# Side-chain substitutions in a nanobody designed against a DUF2383 domain-containing protein

Target, from Halomonas ilicicola: MDNPVKDKNYDMISSLYHLAQGSEMSKQYARDAEKEGDNDAVQLFNELQRNYSEFGDKIARLLKERL

Starting nanobody: QVQLVESGGGSVQAGGSLRLSCAASGNVDSVVIYGWFRQAPGKEREGVAALFPLIDVTYYADSVKGRFTVSLDNAKNTVYLQMNSLKPEDTALYYCAASLEFPKYSLLRTDEYAYWGQGTQVTVSA

Co-folded model of the target and the binder:
Amino acid sequence: MDNPVKDKNYDMISSLYHLAQGSEMSKQYARDAEKEGDNDAVQLFNELQRNYSEFGDKIARLLKERL
Amino acid sequence: QVQLVESGGGSVQAGGSLRLSCAASGNVDSVVIYGWFRQAPGKEREGVAALFPLIDVTYYADSVKGRFTVSLDNAKNTVYLQMNSLKPEDTALYYCAASLEFPKYSLLRTDEYAYWGQGTQVTVSA
Repeated sequence: MDNPVKDKNYDMISSLYHLAQGSEMSKQYARDAEKEGDNDAVQLFNELQRNYSEFGDKIARLLKERL
Repeated sequence: QVQLVESGGGSVQAGGSLRLSCAASGNVDSVVIYGWFRQAPGKEREGVAALFPLIDVTYYADSVKGRFTVSLDNAKNTVYLQMNSLKPEDTALYYCAASLEFPKYSLLRTDEYAYWGQGTQVTVSA
């Protein structure tokens, strides 16, 4: 273990940030796939975007009680 | 390549309020986190508040929670620190800071931030 000390809410804030980033990137990747006519990839990235958003919302609700 | 310029410091009596501004320029779209720090004479620089633009999450040191509010105006690329119910122990040089990387351990440690302003003085008299 090489990490000295983390904030109490570090893991949830980090998870929320990266889920939000994943959601934004998935939106762009679906657009890229649409330009290539790859409908299977479009569906995949739309599903990823929704899942990132759903888990982000769960963490955001928990964080409001803890911040 | 992020430049930060603080303003809004001054003198105020205990119980008063001040609003600090931090104008950000340069590669501001890549900023992951903004922070406000302060350093009183003879003390170590300490974290006060932080804000993540992407997720609109704010985080505060216990000593200022409920009294200070950090916010961001995206149109002006300006971070604010609203300081209410000021106490003499809030007297310090206040710094704006930013990082383009997600912090590794703490949201309020100086070594997590790569870019710094020059500071603006806040003096609170009894």

The site combines a helical surface of the target, including Tyr10, Ile13 and Tyr17, with a loop around Asp7. The nanobody covers the helical surface mainly with CDR2 and Phe102 of CDR3, while CDR3 residues 105 to 107 meet the loop. Numbering is sequential along each chain and follows no antibody scheme.

All structures and binding effects described here are computed, and none has been measured. Each variant is built on and compared with the working design, the best so far. Substitutions are always in the nanobody.

## Variant 1

This variant has valine in place of Ile33, aspartate in place of Ser99, serine in place of Tyr105 and proline in place of Leu107. Ile33 and Ser99 make no steady target contact. Tyr105 lies against target Asn3, Pro4 and Lys6, and the backbones of Tyr105 and Leu107 hydrogen-bond to target Asp7.

Predicted binding is reduced, and the starting design stays. No reliable complex emerges. Proline lacks a backbone amide hydrogen, so it may forfeit a bond to Asp7.

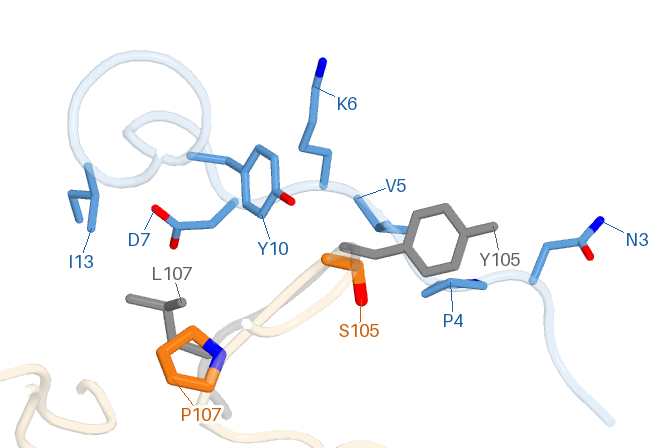
Serine in place of Tyr105 and proline in place of Leu107 near target Pro4, Lys6 and Asp7, with old side chains gray, new ones orange and target residues blue. Here and below, any dashes link polar atoms that lie close in one sampled model; the text goes by what most predictions agree on, which may be fewer bonds.

## Variant 2

Glycine stands in place of Ser99, which has no steady contact, and phenylalanine in place of Ser106, which hydrogen-bonds to target Asp7.

The pair is predicted to be advantageous and enters the working design. Phe106 rests on target Val5, Lys6 and Asp7. Nanobody Val57 now reaches target Ile13, and the backbone bond to target Tyr10 passes from Lys104 to Tyr105. Covering the loop with a ring may outweigh one exposed hydrogen bond, although Gly99 could also contribute.

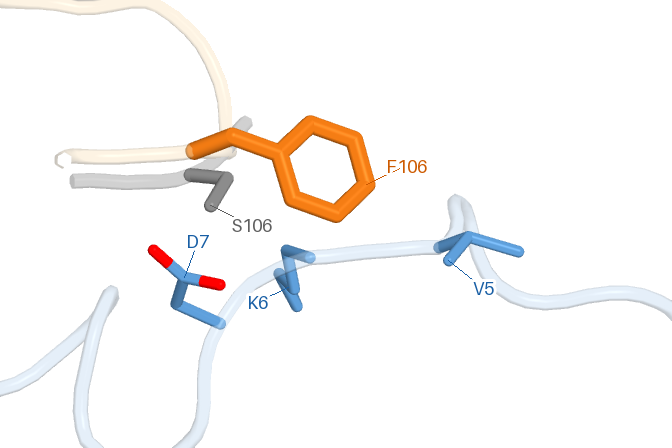
Phenylalanine in place of Ser106 beside target Val5, Lys6 and Asp7.

## Variant 3

Leucine is introduced in place of Val57, which touches target Ile13, and glycine in place of Tyr105, whose side chain meets target Pro4 and Lys6.

The variant ranks higher and becomes the working design. Leu57 spans target Ile13 and Leu67, while Gly105 keeps the backbone bonds to target Asp7 and Tyr10. Nanobody Tyr59 and Leu107 also gain contact with Ile13. Fuller burial of this hydrophobic residue plausibly offsets the lost ring.

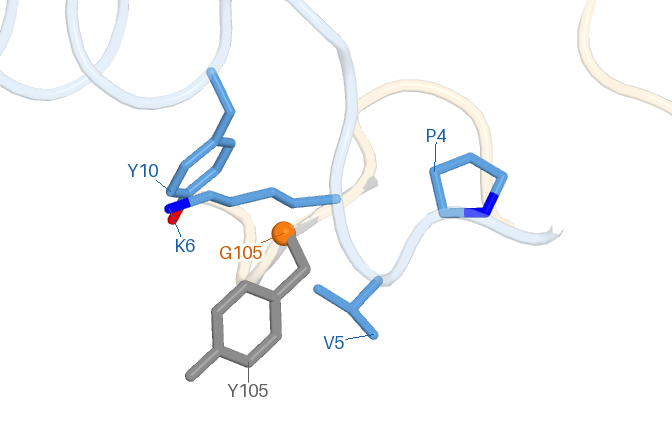
Glycine in place of Tyr105 near target Pro4, Val5, Lys6 and Tyr10.

## Variant 4

The substitutions are isoleucine in place of Phe102 and lysine in place of Gly105. Phe102 covers target Tyr10, Ile13, Ser14, Tyr17 and His18, and Gly105 bonds through its backbone to target Asp7 and Tyr10.

This combination is predicted to be damaging and is dropped. Ile102 reaches only Ser14 and Tyr17. Lys105 touches target Lys6, bringing like charges together, and the Tyr10 bond returns to nanobody Lys104. Reduced coverage of the helix is a likely cost.

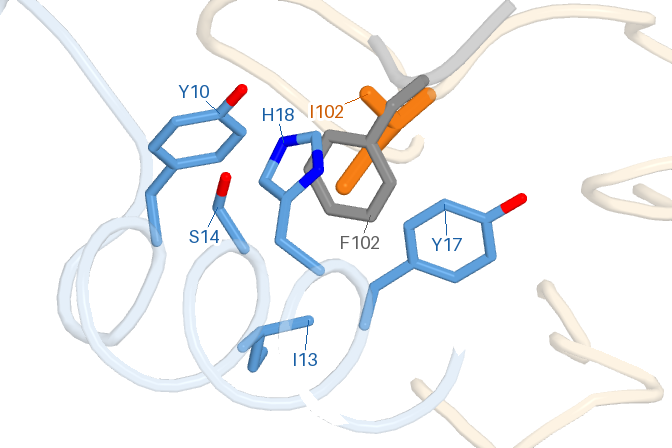
Isoleucine in place of Phe102 against target Tyr10, Ile13, Ser14, Tyr17 and His18.

## Variant 5

Tyrosine appears in place of both Lys104, which only grazes target Tyr10, and Leu107, which contacts target Tyr10 and Ile13 and makes a backbone bond to target Asp7.

The result ranks lower and is not kept. Tyr104 also just brushes Tyr10. Tyr107 contacts all three residues and hydrogen-bonds to Asp7, but nanobody Phe52 loses Ile13, and Tyr59 loses Asp7 and Ile13. The added bulk may displace CDR2.

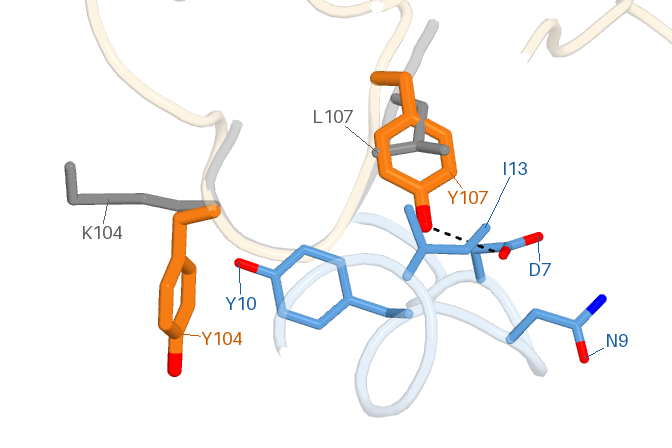
Tyrosines in place of Lys104 and Leu107 near target Asp7, Tyr10 and Ile13.

## Variant 6

CDR2 receives tyrosine in place of Leu54 and arginine in place of Tyr59. Leu54 sits against target Tyr17, Ala20 and Gln21, and Tyr59 against target Asp7 and Ile13.

Predicted binding is sharply reduced, so the working design stands. The nanobody cannot be placed with confidence. Tyrosine may be too large for the space beside Ala20, and arginine may cover Ile13 poorly.

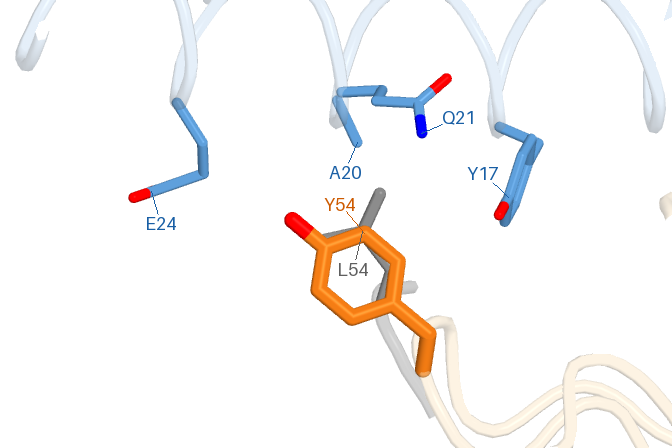
Tyrosine in place of Leu54 near target Tyr17, Ala20, Gln21 and Glu24.

## Variant 7

Asparagine in place of Leu54 alters the contact with target Tyr17, Ala20 and Gln21, and glutamate in place of Phe106 alters that with target Val5, Lys6 and Asp7.

The variant ranks far lower and is discarded. Asn54 retains only Tyr17, and Glu106 only Val5. Nanobody Tyr59 loses target Ile13, and Gly105 loses its bond to target Tyr10. Both polar residues probably bury less surface, and glutamate may be repelled by Asp7.

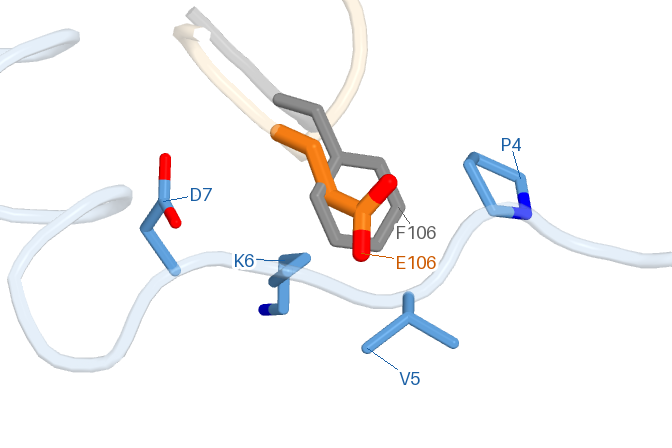
Glutamate in place of Phe106 beside target Pro4, Val5, Lys6 and Asp7.

## Variant 8

Serine is used in place of both Gly105, with its backbone bonds to target Asp7 and Tyr10, and Phe106, which covers target Val5 to Asp7.

Predicted binding is reduced, and neither serine is retained. Ser105 touches Lys6 but cedes the Tyr10 bond to nanobody Lys104. Ser106 recovers its hydrogen bond to Asp7 at the expense of the ring's packing. This fits the reading of variant 2, though position 105 may share the cost.

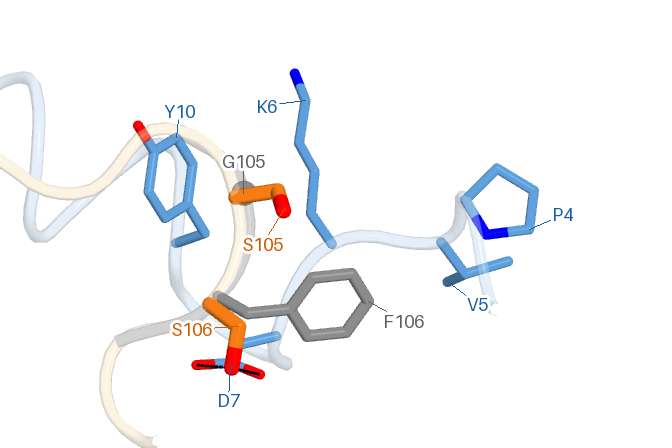
Serines in place of Gly105 and Phe106 near target Val5, Lys6, Asp7 and Tyr10.

## Variant 9

Here glycine is in place of Leu54, the partner of target Tyr17, Ala20 and Gln21, and glutamate is in place of Tyr59, the partner of target Asp7 and Ile13.

The changes are predicted to be severely damaging and are set aside. The binding mode is uncertain. Glycine presumably leaves the helix uncovered, while glutamate would put a negative charge near Asp7.

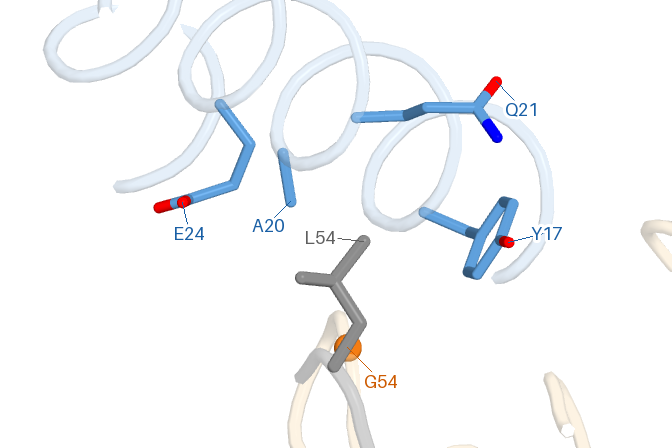
Glycine in place of Leu54 near target Tyr17, Ala20 and Gln21, with the variant laid onto the earlier design's pose.

## Variant 10

CDR3 takes threonine in place of Phe102, which spans the target helix from Tyr10 to His18, and glutamine in place of Phe106, which lies on the target loop.

This variant ranks far below the working design, which is retained. No dependable pose is found, plausibly because aromatic packing is removed from both parts of the site at once.

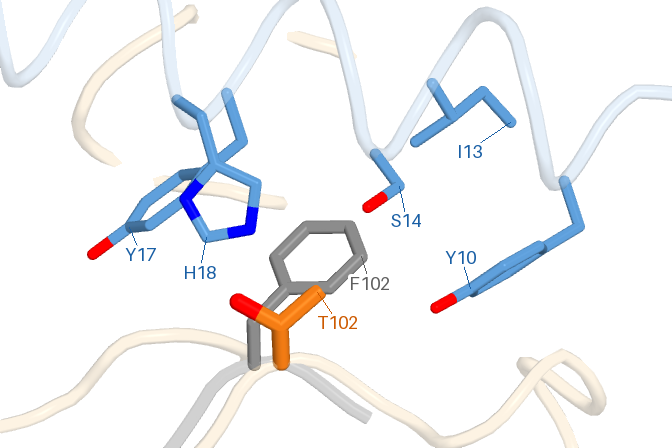
Threonine in place of Phe102 near target Tyr10, Ile13, Ser14, Tyr17 and His18.

## Variant 11

The variant combines tyrosine in place of Leu57, tyrosine in place of Phe102, valine in place of Gly105 and arginine in place of Leu107. Leu57, Phe102 and Leu107 all touch target Ile13, and Gly105 bonds to target Asp7 and Tyr10.

Predicted binding is greatly reduced, and nothing is carried forward. The model yields no trustworthy complex. Every new residue is larger, so crowding is possible, as is a penalty for burying polar groups around Ile13.

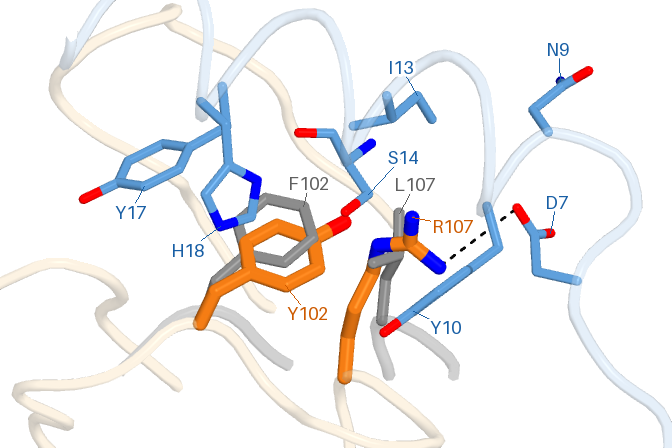
Tyrosine in place of Phe102 and arginine in place of Leu107 near target Asp7, Tyr10, Ile13 and Tyr17.

## Variant 12

Isoleucine is in place of Phe52, tryptophan in place of Phe102, tyrosine in place of Pro103 and phenylalanine in place of Leu107. Phe52, Phe102 and Leu107 converge on target Ile13, and the Pro103 backbone bonds to target Tyr10.

The set is predicted to be strongly damaging and is rejected. Ile52 touches target Tyr17 instead of Ile13, Trp102 misses target His18, and Phe107 contacts target Asp7 and Ile13. The backbone bonds from positions 103 and 105 to Tyr10, and from 107 to Asp7, disappear. Together, the larger residues appear to distort CDR3.

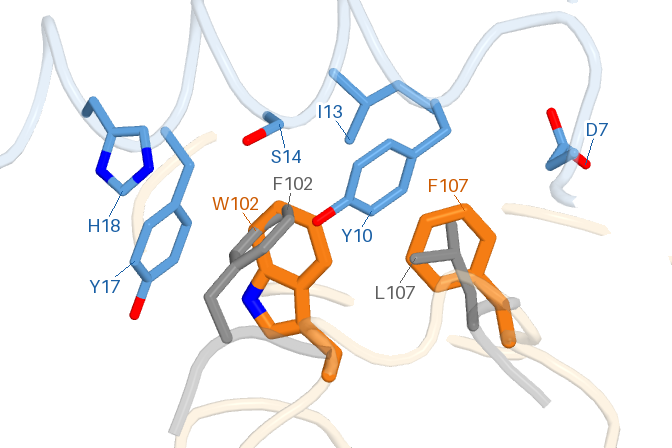
Tryptophan in place of Phe102 and phenylalanine in place of Leu107 near target Asp7, Tyr10, Ile13 and Tyr17.

## Variant 13

This design carries tyrosine in place of Leu54, phenylalanine in place of Leu57, arginine in place of Gly105 and tyrosine in place of Phe106. The leucines cover target Tyr17, Ala20, Gln21, Ile13 and Leu67, while Gly105 and Phe106 adjoin the target loop.

It ranks much lower and is abandoned. With no well-defined pose, the cause is unclear. Tyr54, shared with variant 6, is a candidate, as is arginine near target Lys6.

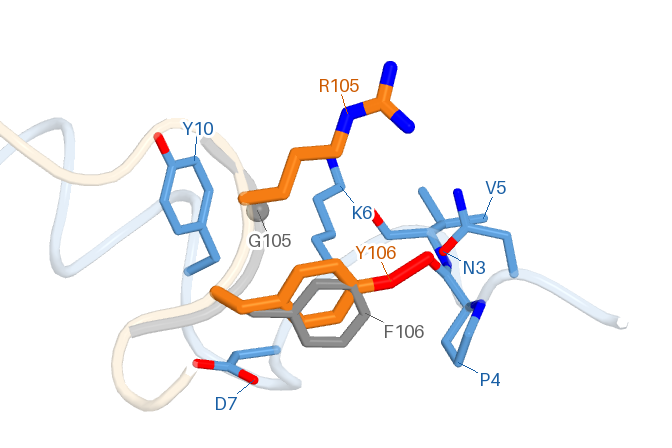
Arginine in place of Gly105 and tyrosine in place of Phe106 near target Val5, Lys6, Asp7 and Tyr10.

## Variant 14

The changes are threonine in place of Val28, serine in place of Asp29, phenylalanine in place of Leu107 and lysine in place of Ala114. Only Leu107 has steady contacts, with target Asp7, Tyr10 and Ile13.

Predicted binding is improved, and all four join the working design. Phe107 preserves the backbone bond to Asp7 and packs against all three residues, while the other new residues stay out of steady contact. The ring may fill this space better, here without the enlarged neighbours of variant 12. The other substitutions make the nanobody more positive, which could also suit this acidic target.

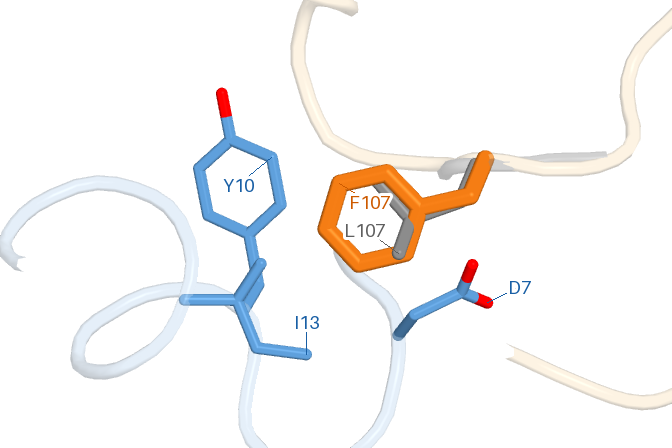
Phenylalanine in place of Leu107 against target Asp7, Tyr10 and Ile13.

## Variant 15

Tyrosine is in place of Phe52, valine in place of Leu54, isoleucine in place of Phe102 and lysine in place of Phe107. The three phenylalanines surround target Ile13, and Leu54 meets target Tyr17, Ala20 and Gln21.

The combination is predicted to be very damaging and is not adopted. Its placement on the target is unresolved. Smaller or more polar side chains probably weaken the hydrophobic centre of the interface.

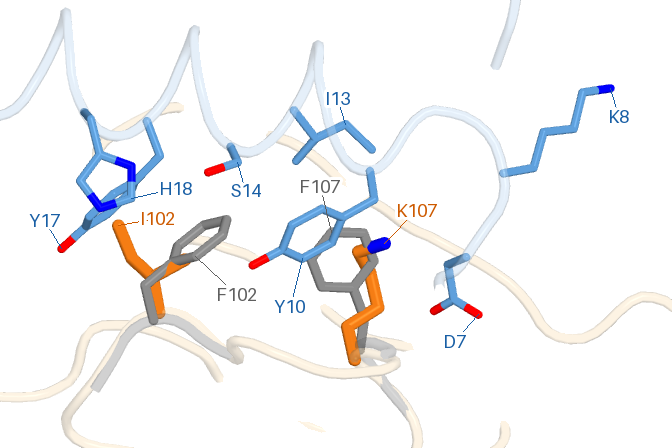
Isoleucine in place of Phe102 and lysine in place of Phe107 near target Asp7, Tyr10, Ile13 and Tyr17, with the variant laid onto the earlier design's pose.

## Variant 16

Leucine is introduced in place of Ile33 and isoleucine in place of Thr58. Neither original residue steadily touches the target.

Predicted binding is essentially unchanged, and the working design stays. The new residues also make no steady contact, which likely explains why they are tolerated.

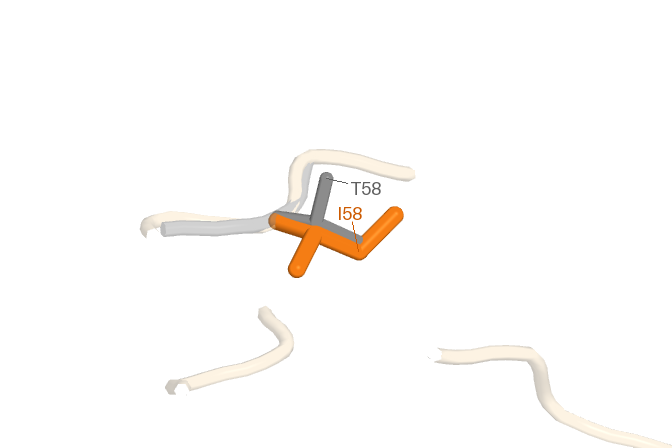
Isoleucine in place of Thr58, with no target residue close enough to be drawn.

## Final design and what the target favors

The best design is variant 14, which inherits the substitutions of variants 2 and 3. Its predicted binding is far better than that of the starting nanobody, and its interface is modelled with confidence.

Final nanobody: QVQLVESGGGSVQAGGSLRLSCAASGNTSSVVIYGWFRQAPGKEREGVAALFPLIDLTYYADSVKGRFTVSLDNAKNTVYLQMNSLKPEDTALYYCAAGLEFPKGFFLRTDEYKYWGQGTQVTVSA

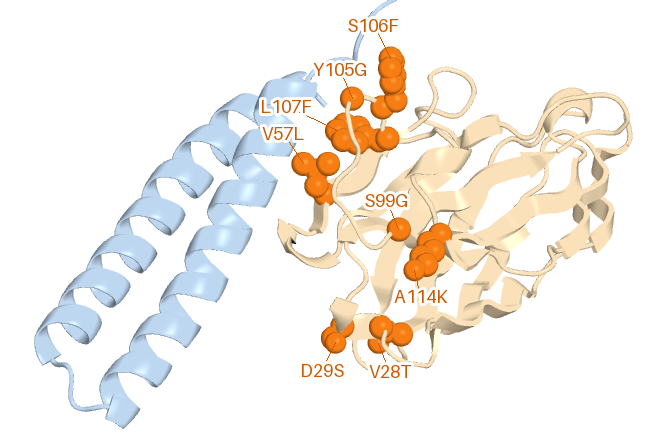
The final complex, with the target pale blue, the nanobody pale orange and side chains that differ from the start as orange spheres.

The predictions favor hydrophobic cover of target Ile13 and Tyr17. Nanobody Phe52, Leu57, Phe102 and Phe107 surround Ile13, while Val32, Leu54, Ile55 and Phe102 meet Tyr17. Phenylalanine is preferred at 102 and leucine at 54, since every variant replacing either ranks lower, although each also carries other substitutions.

Toward the target loop, the favored arrangement is glycine at 105 and phenylalanine at 106 and 107, with Tyr59 against target Asp7. It preserves backbone hydrogen bonds from positions 103 and 105 to target Tyr10, and from 105 and 107 to Asp7.

The predictions argue against small polar or charged residues at the main packing positions, acidic side chains near Asp7, proline at 107, and enlarging several interface residues at once.